Exposed strand edges, nonpolar patches and clusters of lysine and arginine lie close together on the TPM domain-containing protein from Verrucomicrobiota, so a binder has to reconcile backbone hydrogen bonding, packing and charge. Variants of a 91-residue minibinder were compared at this site. All structures and effects on binding were predicted by computation, and none was measured.

Target sequence, possibly one domain of the protein: MGAAPVPAGKAMRTKEFLSKLEHDQIVQAIRDAESNTSGEIRVYIQRGTLDVDPLITAQKKFHRLGMDKTPERNAVLIFVAPRAHKFAVVGDKAIHEKCGEHLWQRLVDKMREHFRNEKFSQALVEAIEETGKALASHFPKRSTSSHELPDEIVES

Starting binder: NLNAPIVVEDGDGEEGSSPEVNAKLAYIQKEMRAMRKAAKAEAEKKDKKAVEEALKKKIQKLFMEVLGFPVTFVVDWDQDGFDFDAAAADQ

Folding the sequences together gives this model.
């Protein structure tokens, strides 16, 4: 009568990952980082397995979320697939032109160590903070905009 | 909707993406598979790390040429280094 739990392999289930995630801390880190830049930062967490190359998947989600539509082409997506134990950081065109490869290499190296040690919130918060510093340096926010939450589409 | 700072979804959502973008990504995926196959064969005869670094640069250049900006990094957090080979899965 009762439903049998789904047998687990060795991979971490998204539910377990999410239960360890400090949602409010990550949201606040994103808001803080975005307060000083015109850039946007999003976190995407994919349940289940990856059937396709994670580079392709992360890029599909970047475009599906409309993140390529910022006026300055400076959005960043942090993509995580907990069951597959994979993550990706997708930065738009202007970020790559301005920030160079060292930022991304440093970000992914730190995130890998934290994820490996199950410090999921710390991994995301630190990556968001470092990304935010780079965005603020190269794409400072104009003084005429002070929205706390980006409810609005950039091109609306 | 999609305005939340954190989005959690199942992995089968292709809907909402531009057909043009999807076609470009399909082309990139095909080219990456060919590049990985060639690099795998070369790595049997050369320094594996050097071959992998060259592959990473080729993939980044391919994304730039087709999408107009370079690829970012994909990492398997159970492994050291940048994991282009595992991310490209030889399924």
């Amino acid at each position: 009568m009762g439903a049998a739990p789904v047998p687990a392999g060795k991979a971490m289930r998204t539910k377990e990952f999410l239960s360890k995630l400090e949602h409010d801390q990550i949201v606040q880190a994103i808001r803080d980082a975005e307060s000083n830049t015109s850039g946007e930062i999003r976190v995407y967490i994919q349940r289940g397995t990856l059937d396709v190359d994670p580079l392709i998947t992360a890029q599909k989600k970047f475009h599906r979320l409309g993140m390529d539509k910022t006026p300055e082409r400076n959005a960043v997506l942090i993509f995580v697939a907990p069951r597959a134990h994979k993550f990706a950081v997708v930065g738009d065109k202007a970020i790559h032109e301005k920030c160079g490869e060292h930022l991304w290499q440093r970000l992914v190296d730190k995130m890998r160590e934290h994820f490996r040690n199950e410090k999921f919130s710390q991994a995301l918060v630190e990556a968001i903070e470092e990304t935010g510093k780079a965005l603020a340096s190269h794409f400072p926010k104009r003084s005429t905009s002070s929205h706390e939450l980006p409810d609005e589409i950039v091109e609306s | 909707n999609l305005n939340a700072p954190i989005v959690v979804e199942d992995g089968d959502g292709e809907e909402g993406s531009s057909p043009e973008v999807n076609a470009k990504l399909a082309y990139i995926q095909k080219e990456m598979r060919a590049m990985r196959k060639a690099a795998k064969a070369e790595a049997e005869k050369k320094d594996k790390k050097a071959v992998e670094e060259a592959l990473k640069k080729k993939i980044q250049k391919l994304f730039m040429e087709v999408l107009g900006f370079p690829v970012t990094f994909v990492v398997d957090w159970d492994q050291d280094g940048f994991d282009f080979d595992a991310a490209a899965a030889d399924q």

In the starting model, the binder's first strand paired with target Val43, Ile45 and Arg47, and its second with target Phe87. Its first helix lay against the target helix bearing Ile56, Lys60 and His63. Each design was compared with the parent sequence, meaning the best one up to that point.

Pro70Asn/Trp77His left predicted affinity about the same and was not retained. Binder Trp77 had reached from a loop to pack among target residues including Val80, Pro82, Phe87 and Phe115, whereas histidine only grazed Arg112. Binder position 70 exchanged packing on target His96 for a hydrogen bond to His63. New contacts, including one from binder Lys56 to target Gln105, may have offset the loss.

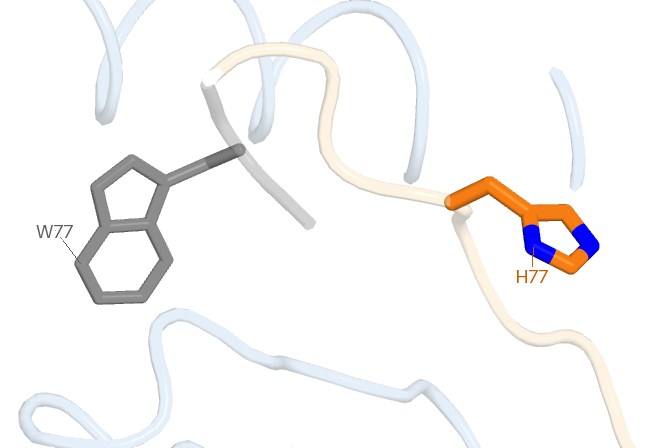
Trp77His is shown with the old binder laid onto the new pose, the old side chain gray and the new orange; target residues, blue in close-ups, are too distant to be drawn here. Throughout, dashed lines are the polar contacts of just the one model drawn; the description keeps to bonds found in a majority of the models.

With Asn3Tyr/Leu25Lys, predicted affinity fell, and the parent sequence stood. Leu25, in the binder's first helix, had rested against target Ile56, Gln59 and Lys60. Lysine reached target Val52 and Ile56 but brought a positive charge near Lys60, and neighbouring helix contacts were lost. Repulsion is a plausible cause, since binder position 3 hardly met target Arg42 in either form, though the edits were not separated.

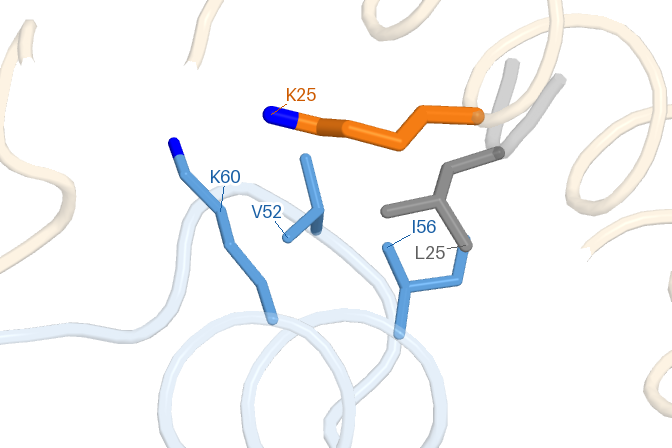
Leu25Lys is shown with target Val52, Ile56 and Lys60, the old binder laid onto the new pose.

Predicted affinity rose with Gly13Ser/Val74Gly, which became the parent sequence. In a binder loop, Ser13 hydrogen-bonded to target Arg64, where the glycine backbone had bonded to Lys61. In the second strand, Gly74 gave up most of valine's packing against target Pro54 and Leu55. The new bond may have helped, or removing bulk may have let the strand settle; neither edit can be credited alone.

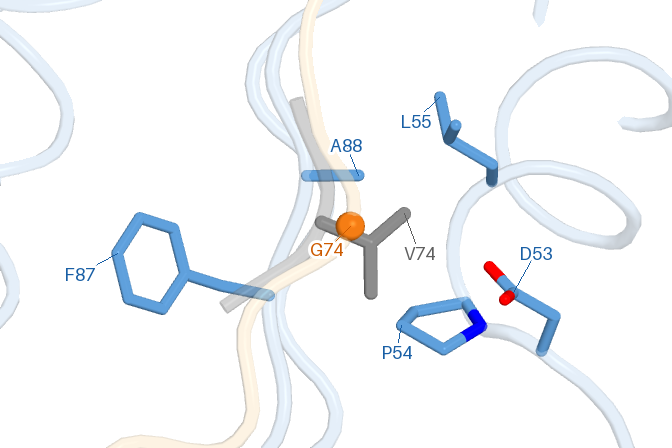
Val74Gly is shown beside target Asp53, Pro54, Leu55, Phe87 and Ala88.

Asp12Ser made no clear difference to predicted affinity and was set aside. This binder loop lost a salt bridge to target Lys61 and hydrogen bonds to Arg64. Elsewhere, binder Val71 gained backbone pairing with target Gly91, which may have compensated.

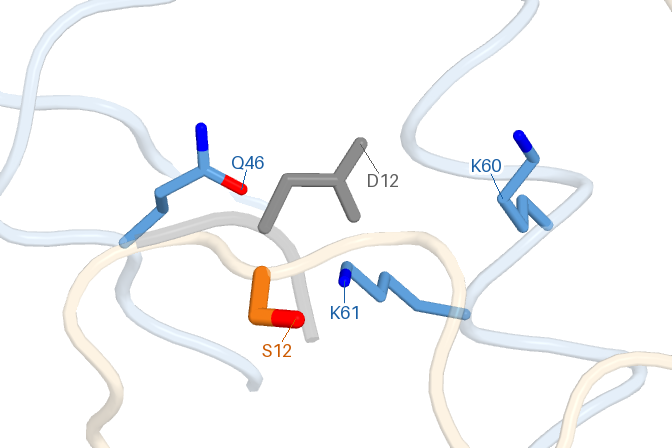
Asp12Ser appears with target Gln46, Lys60 and Lys61.

Predicted affinity held steady with Arg36Tyr, so arginine stayed. This position in the binder's first helix traded a salt bridge with target Asp53 for a hydrogen bond to the same residue, suggesting that a neutral donor could serve the carboxylate about as well.

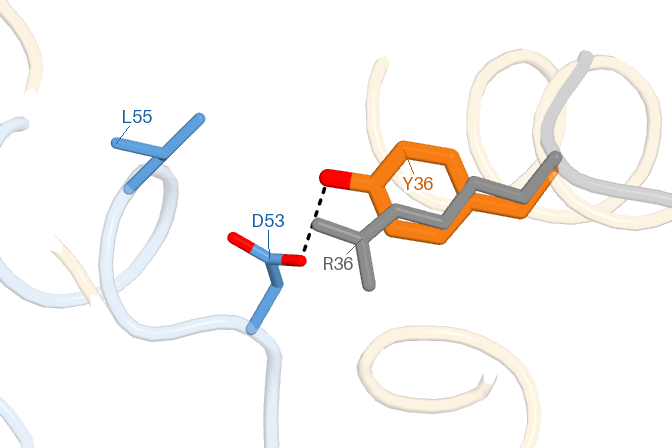
Arg36Tyr is drawn alongside target Asp53 and Leu55.

Val7Pro/Thr72Glu lowered predicted affinity and was dropped. Binder Val7 had paired with the backbone of target Val43 and Ile45 and leaned on Tyr44, while proline kept no stable contact. In the second strand, Glu72 gained hydrogen bonds to target Val89 and His96. Proline lacks the amide hydrogen used in strand pairing, making it the likelier cause, although it was not tested alone.

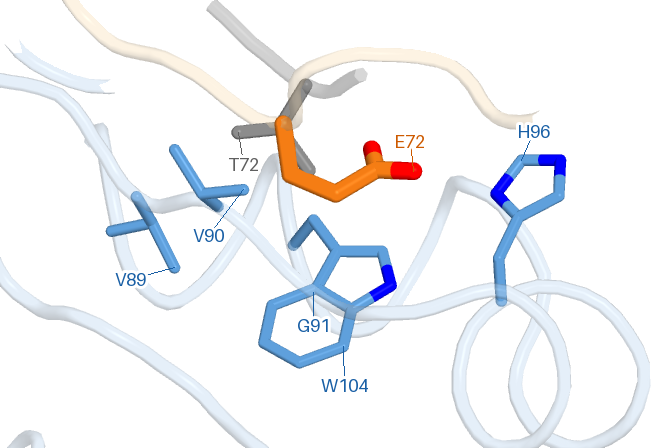
Thr72Glu is shown among target Val89, Val90, Gly91, His96 and Trp104.

The Asn3Trp design matched the parent sequence in predicted affinity and did not replace it. Near the binder's amino terminus, asparagine had only brushed target Arg42, and tryptophan found no lasting partner. A large ring presumably offered little without a surface to bury it against.

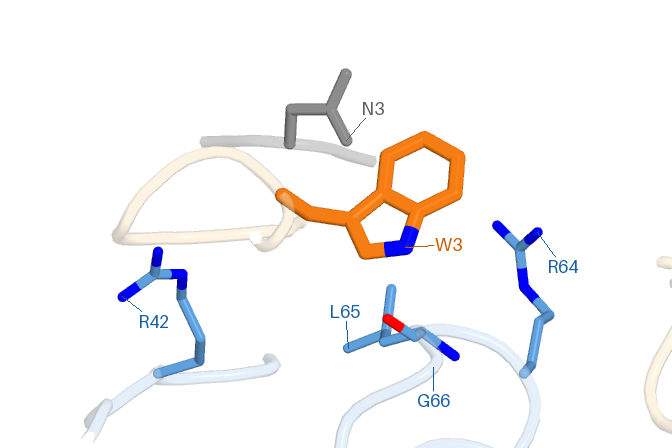
Asn3Trp appears with target Arg42, Arg64, Leu65 and Gly66.

Ser17Val raised predicted affinity and was carried forward. Serine in this binder loop had scarcely reached target Arg64, but valine packed against both His63 and Arg64. Histidine's ring and arginine's methylene groups offer surfaces that a small nonpolar side chain can cover, which probably explains the gain. Binder Val75 also picked up contact with target Arg112.

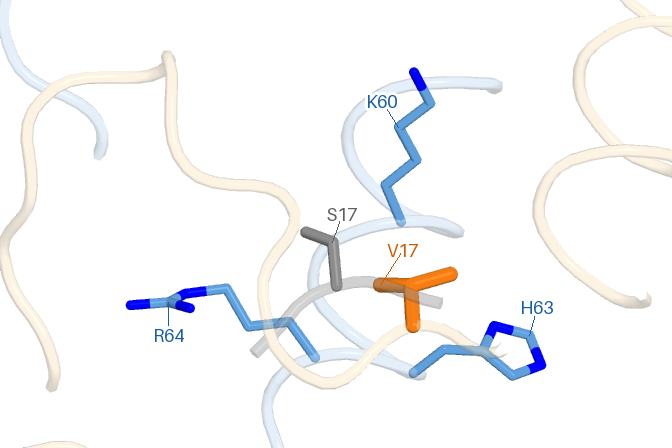
Ser17Val is shown beside target Lys60, His63 and Arg64.

After Thr72Gln/Gln79Glu, predicted affinity was essentially unchanged, and neither edit was kept. Binder Thr72 had made only glancing contact with target Val89; glutamine paired with its backbone and packed against Val89, Val90 and Trp104. Binder loop position 79 kept its backbone hydrogen bond to target Arg116 without forming a salt bridge. The contacts do not explain why the extra packing brought no benefit.

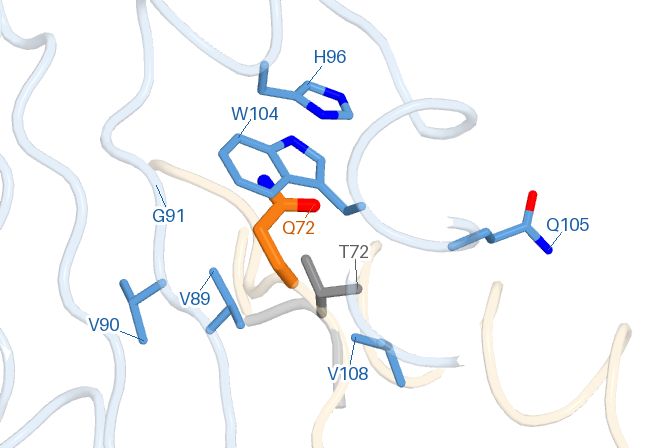
Thr72Gln is drawn with target Val89, Val90, Gly91, His96, Trp104, Gln105 and Val108.

Ser13Gly/Ala87Leu left predicted affinity level and was not adopted. Restoring glycine removed the binder's hydrogen bond from position 13 to target Arg64 but preserved the backbone bond to Lys61. In the binder's tail, Leu87, like alanine, only skimmed target Val52 and Asp53. This hints that Val74Gly mattered more in the earlier pair, though the other sequence differences leave that uncertain.

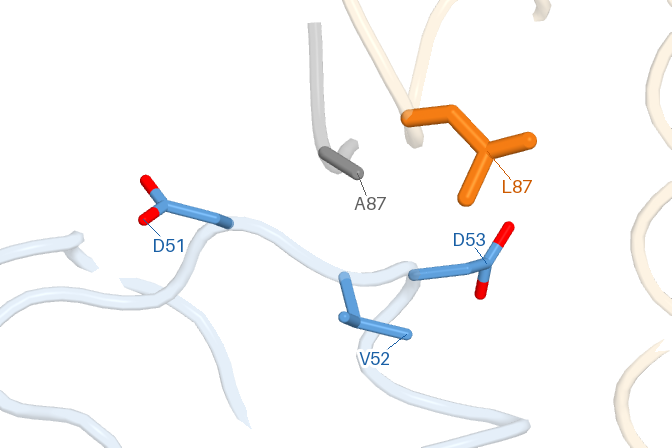
Ala87Leu appears near target Asp51, Val52 and Asp53.

Predicted affinity was similar with Val7Trp/Asp10Asn, and the parent sequence remained. Binder Trp7 preserved strand pairing with target Val43 and Ile45 and extended its packing from Tyr44 to Leu65. In the adjoining loop, Asn10 replaced a salt bridge to target Arg47 with a hydrogen bond. Position 7 apparently tolerated bulk while its backbone could pair, although opposing effects may have cancelled.

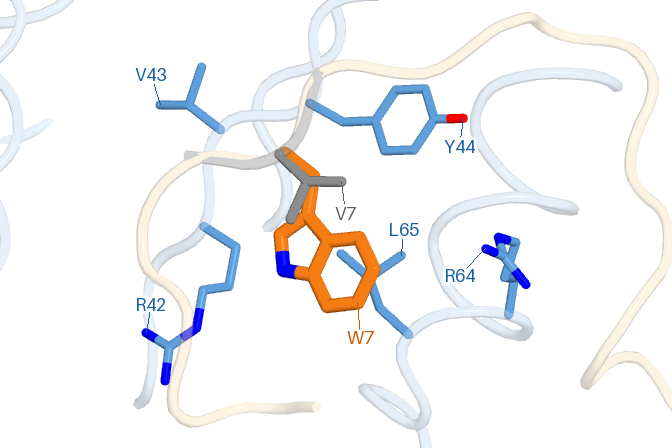
Val7Trp is shown with target Arg42, Val43, Tyr44, Arg64 and Leu65.

Asn22Leu/Ala86Gly brought a rise in predicted affinity and became the parent sequence. In the binder's first helix, Leu22 packed against target Lys60, which asparagine had hardly reached. In the tail, Gly86 exchanged alanine's contact with target Pro54 for a backbone hydrogen bond to target Lys86. Binder Asp12 also gained a salt bridge to target Lys60. Covering that lysine's hydrocarbon stem and freeing the tail could each have contributed.

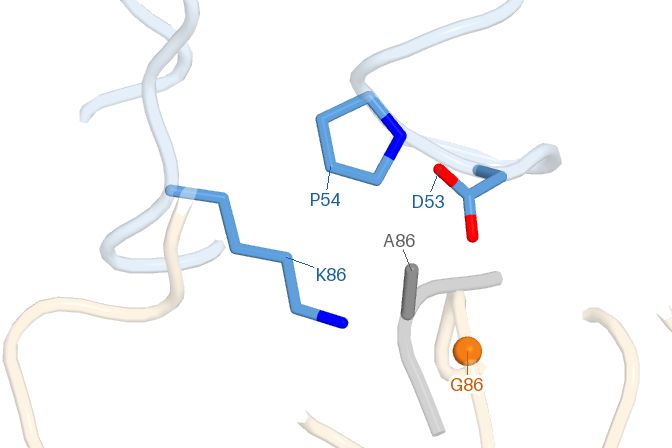
Binder Ala86Gly is drawn with target Asp53, Pro54 and Lys86.

Glu14Asp had no evident effect on predicted affinity, and glutamate was retained. The shorter side chain in this binder loop lost its packing against target Lys60 but kept the salt bridge, suggesting that chain length mattered little while the charges remained paired.

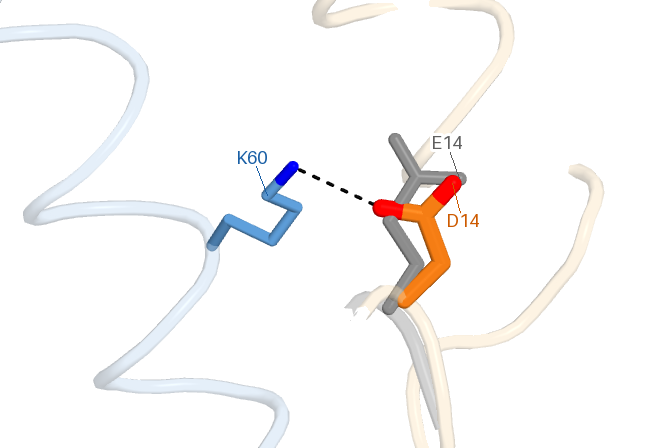
Glu14Asp is shown next to target Lys60.

Predicted affinity fell with Ile6Lys/Leu67Ala, which was discarded. Ile6, in the binder's first strand, had nestled among target His23, Ile26, Val27 and Val43. Lysine lay against target Val27 and Ile30 instead, forming a salt bridge with Glu34 but approaching the positive Arg42. In the second helix, Ala67 lost leucine's contact with target Gln59. Either disruption of packing, or the repulsion, could account for the decline.

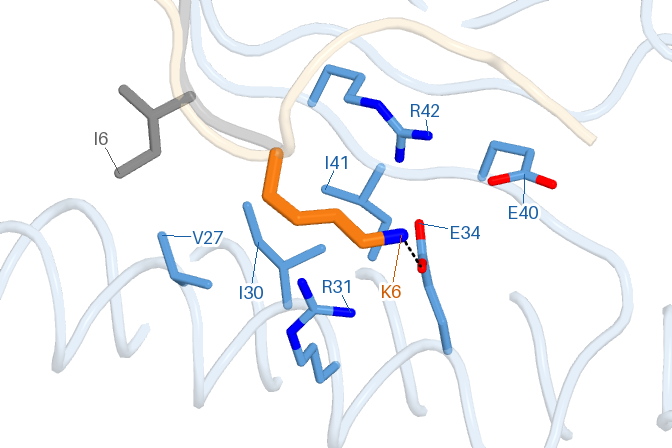
Ile6Lys appears among target Val27, Ile30, Arg31, Glu34, Glu40, Ile41 and Arg42.

With Asp12Gln/Leu25Glu, predicted affinity fell sharply, and the edits were rejected. Binder Gln12 lost the salt bridges to target Lys60 and Lys61. Binder Glu25 still touched target Ile56 and Lys60 but no longer Gln59, and nearby loop contacts were lost. Because Asp12Ser had been tolerated in an earlier parent sequence, and both designs with a charge at position 25 fared worse, the cost of burying charge beside target Ile56 is a reasonable, unproven explanation.

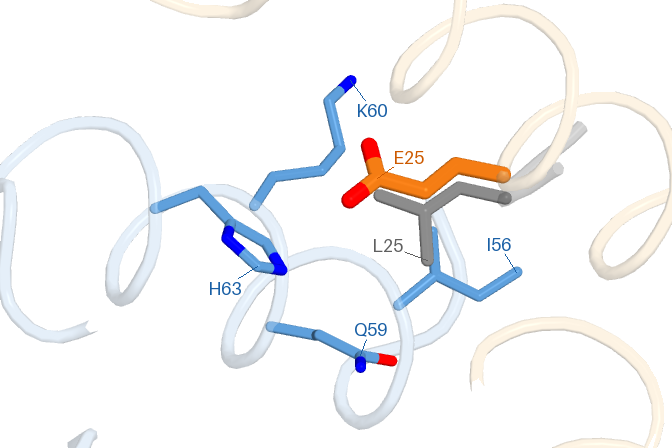
Leu25Glu is shown with target Ile56, Gln59, Lys60 and His63.

The best design overall carried Gly13Ser/Ser17Val/Asn22Leu/Val74Gly/Ala86Gly. Its predicted affinity was far above that of the starting binder, and its interface was modelled with confidence.

Final binder: NLNAPIVVEDGDSEEGVSPEVLAKLAYIQKEMRAMRKAAKAEAEKKDKKAVEEALKKKIQKLFMEVLGFPVTFGVDWDQDGFDFDGAAADQ

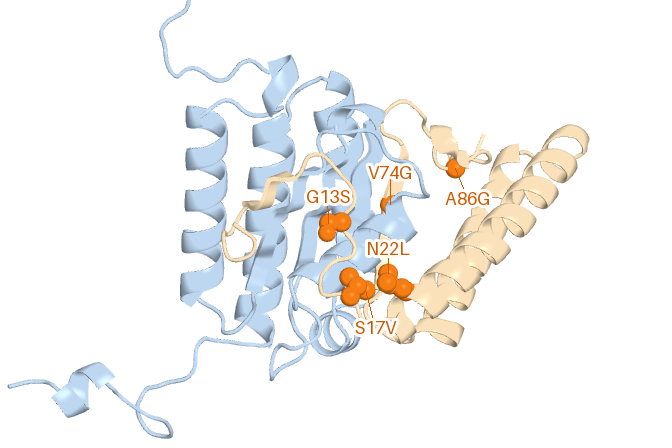
The whole final complex is shown with the target pale blue, the binder pale orange and side chains that differ from the start as orange spheres.

Taken together, the predictions favored a binder that paired with both target strand edges, through binder residues 5 to 10 on one side and Val71, Phe73 and Val75 on the other. They favored nonpolar side chains at binder position 6, against target Ile26 and Val27, and at positions 17, 22 and 25, along the target helix from Ile56 to Arg64. Only Val17 was shown to help on its own; Leu22 and the glycines at 74 and 86 arrived in paired edits. Acidic binder residues at 9, 10, 12 and 14 complemented target Arg47, Lys60, Lys61 and Arg64, although individual salt bridges often appeared replaceable.

The predictions disfavored designs with proline in the first strand or charge at binder positions 6 and 25, each seen alongside a second edit. Added bulk at the loosely engaged positions 3 and 87 brought no evident gain. Extensive contact, as at binder Trp77, was not by itself a reliable guide to predicted affinity.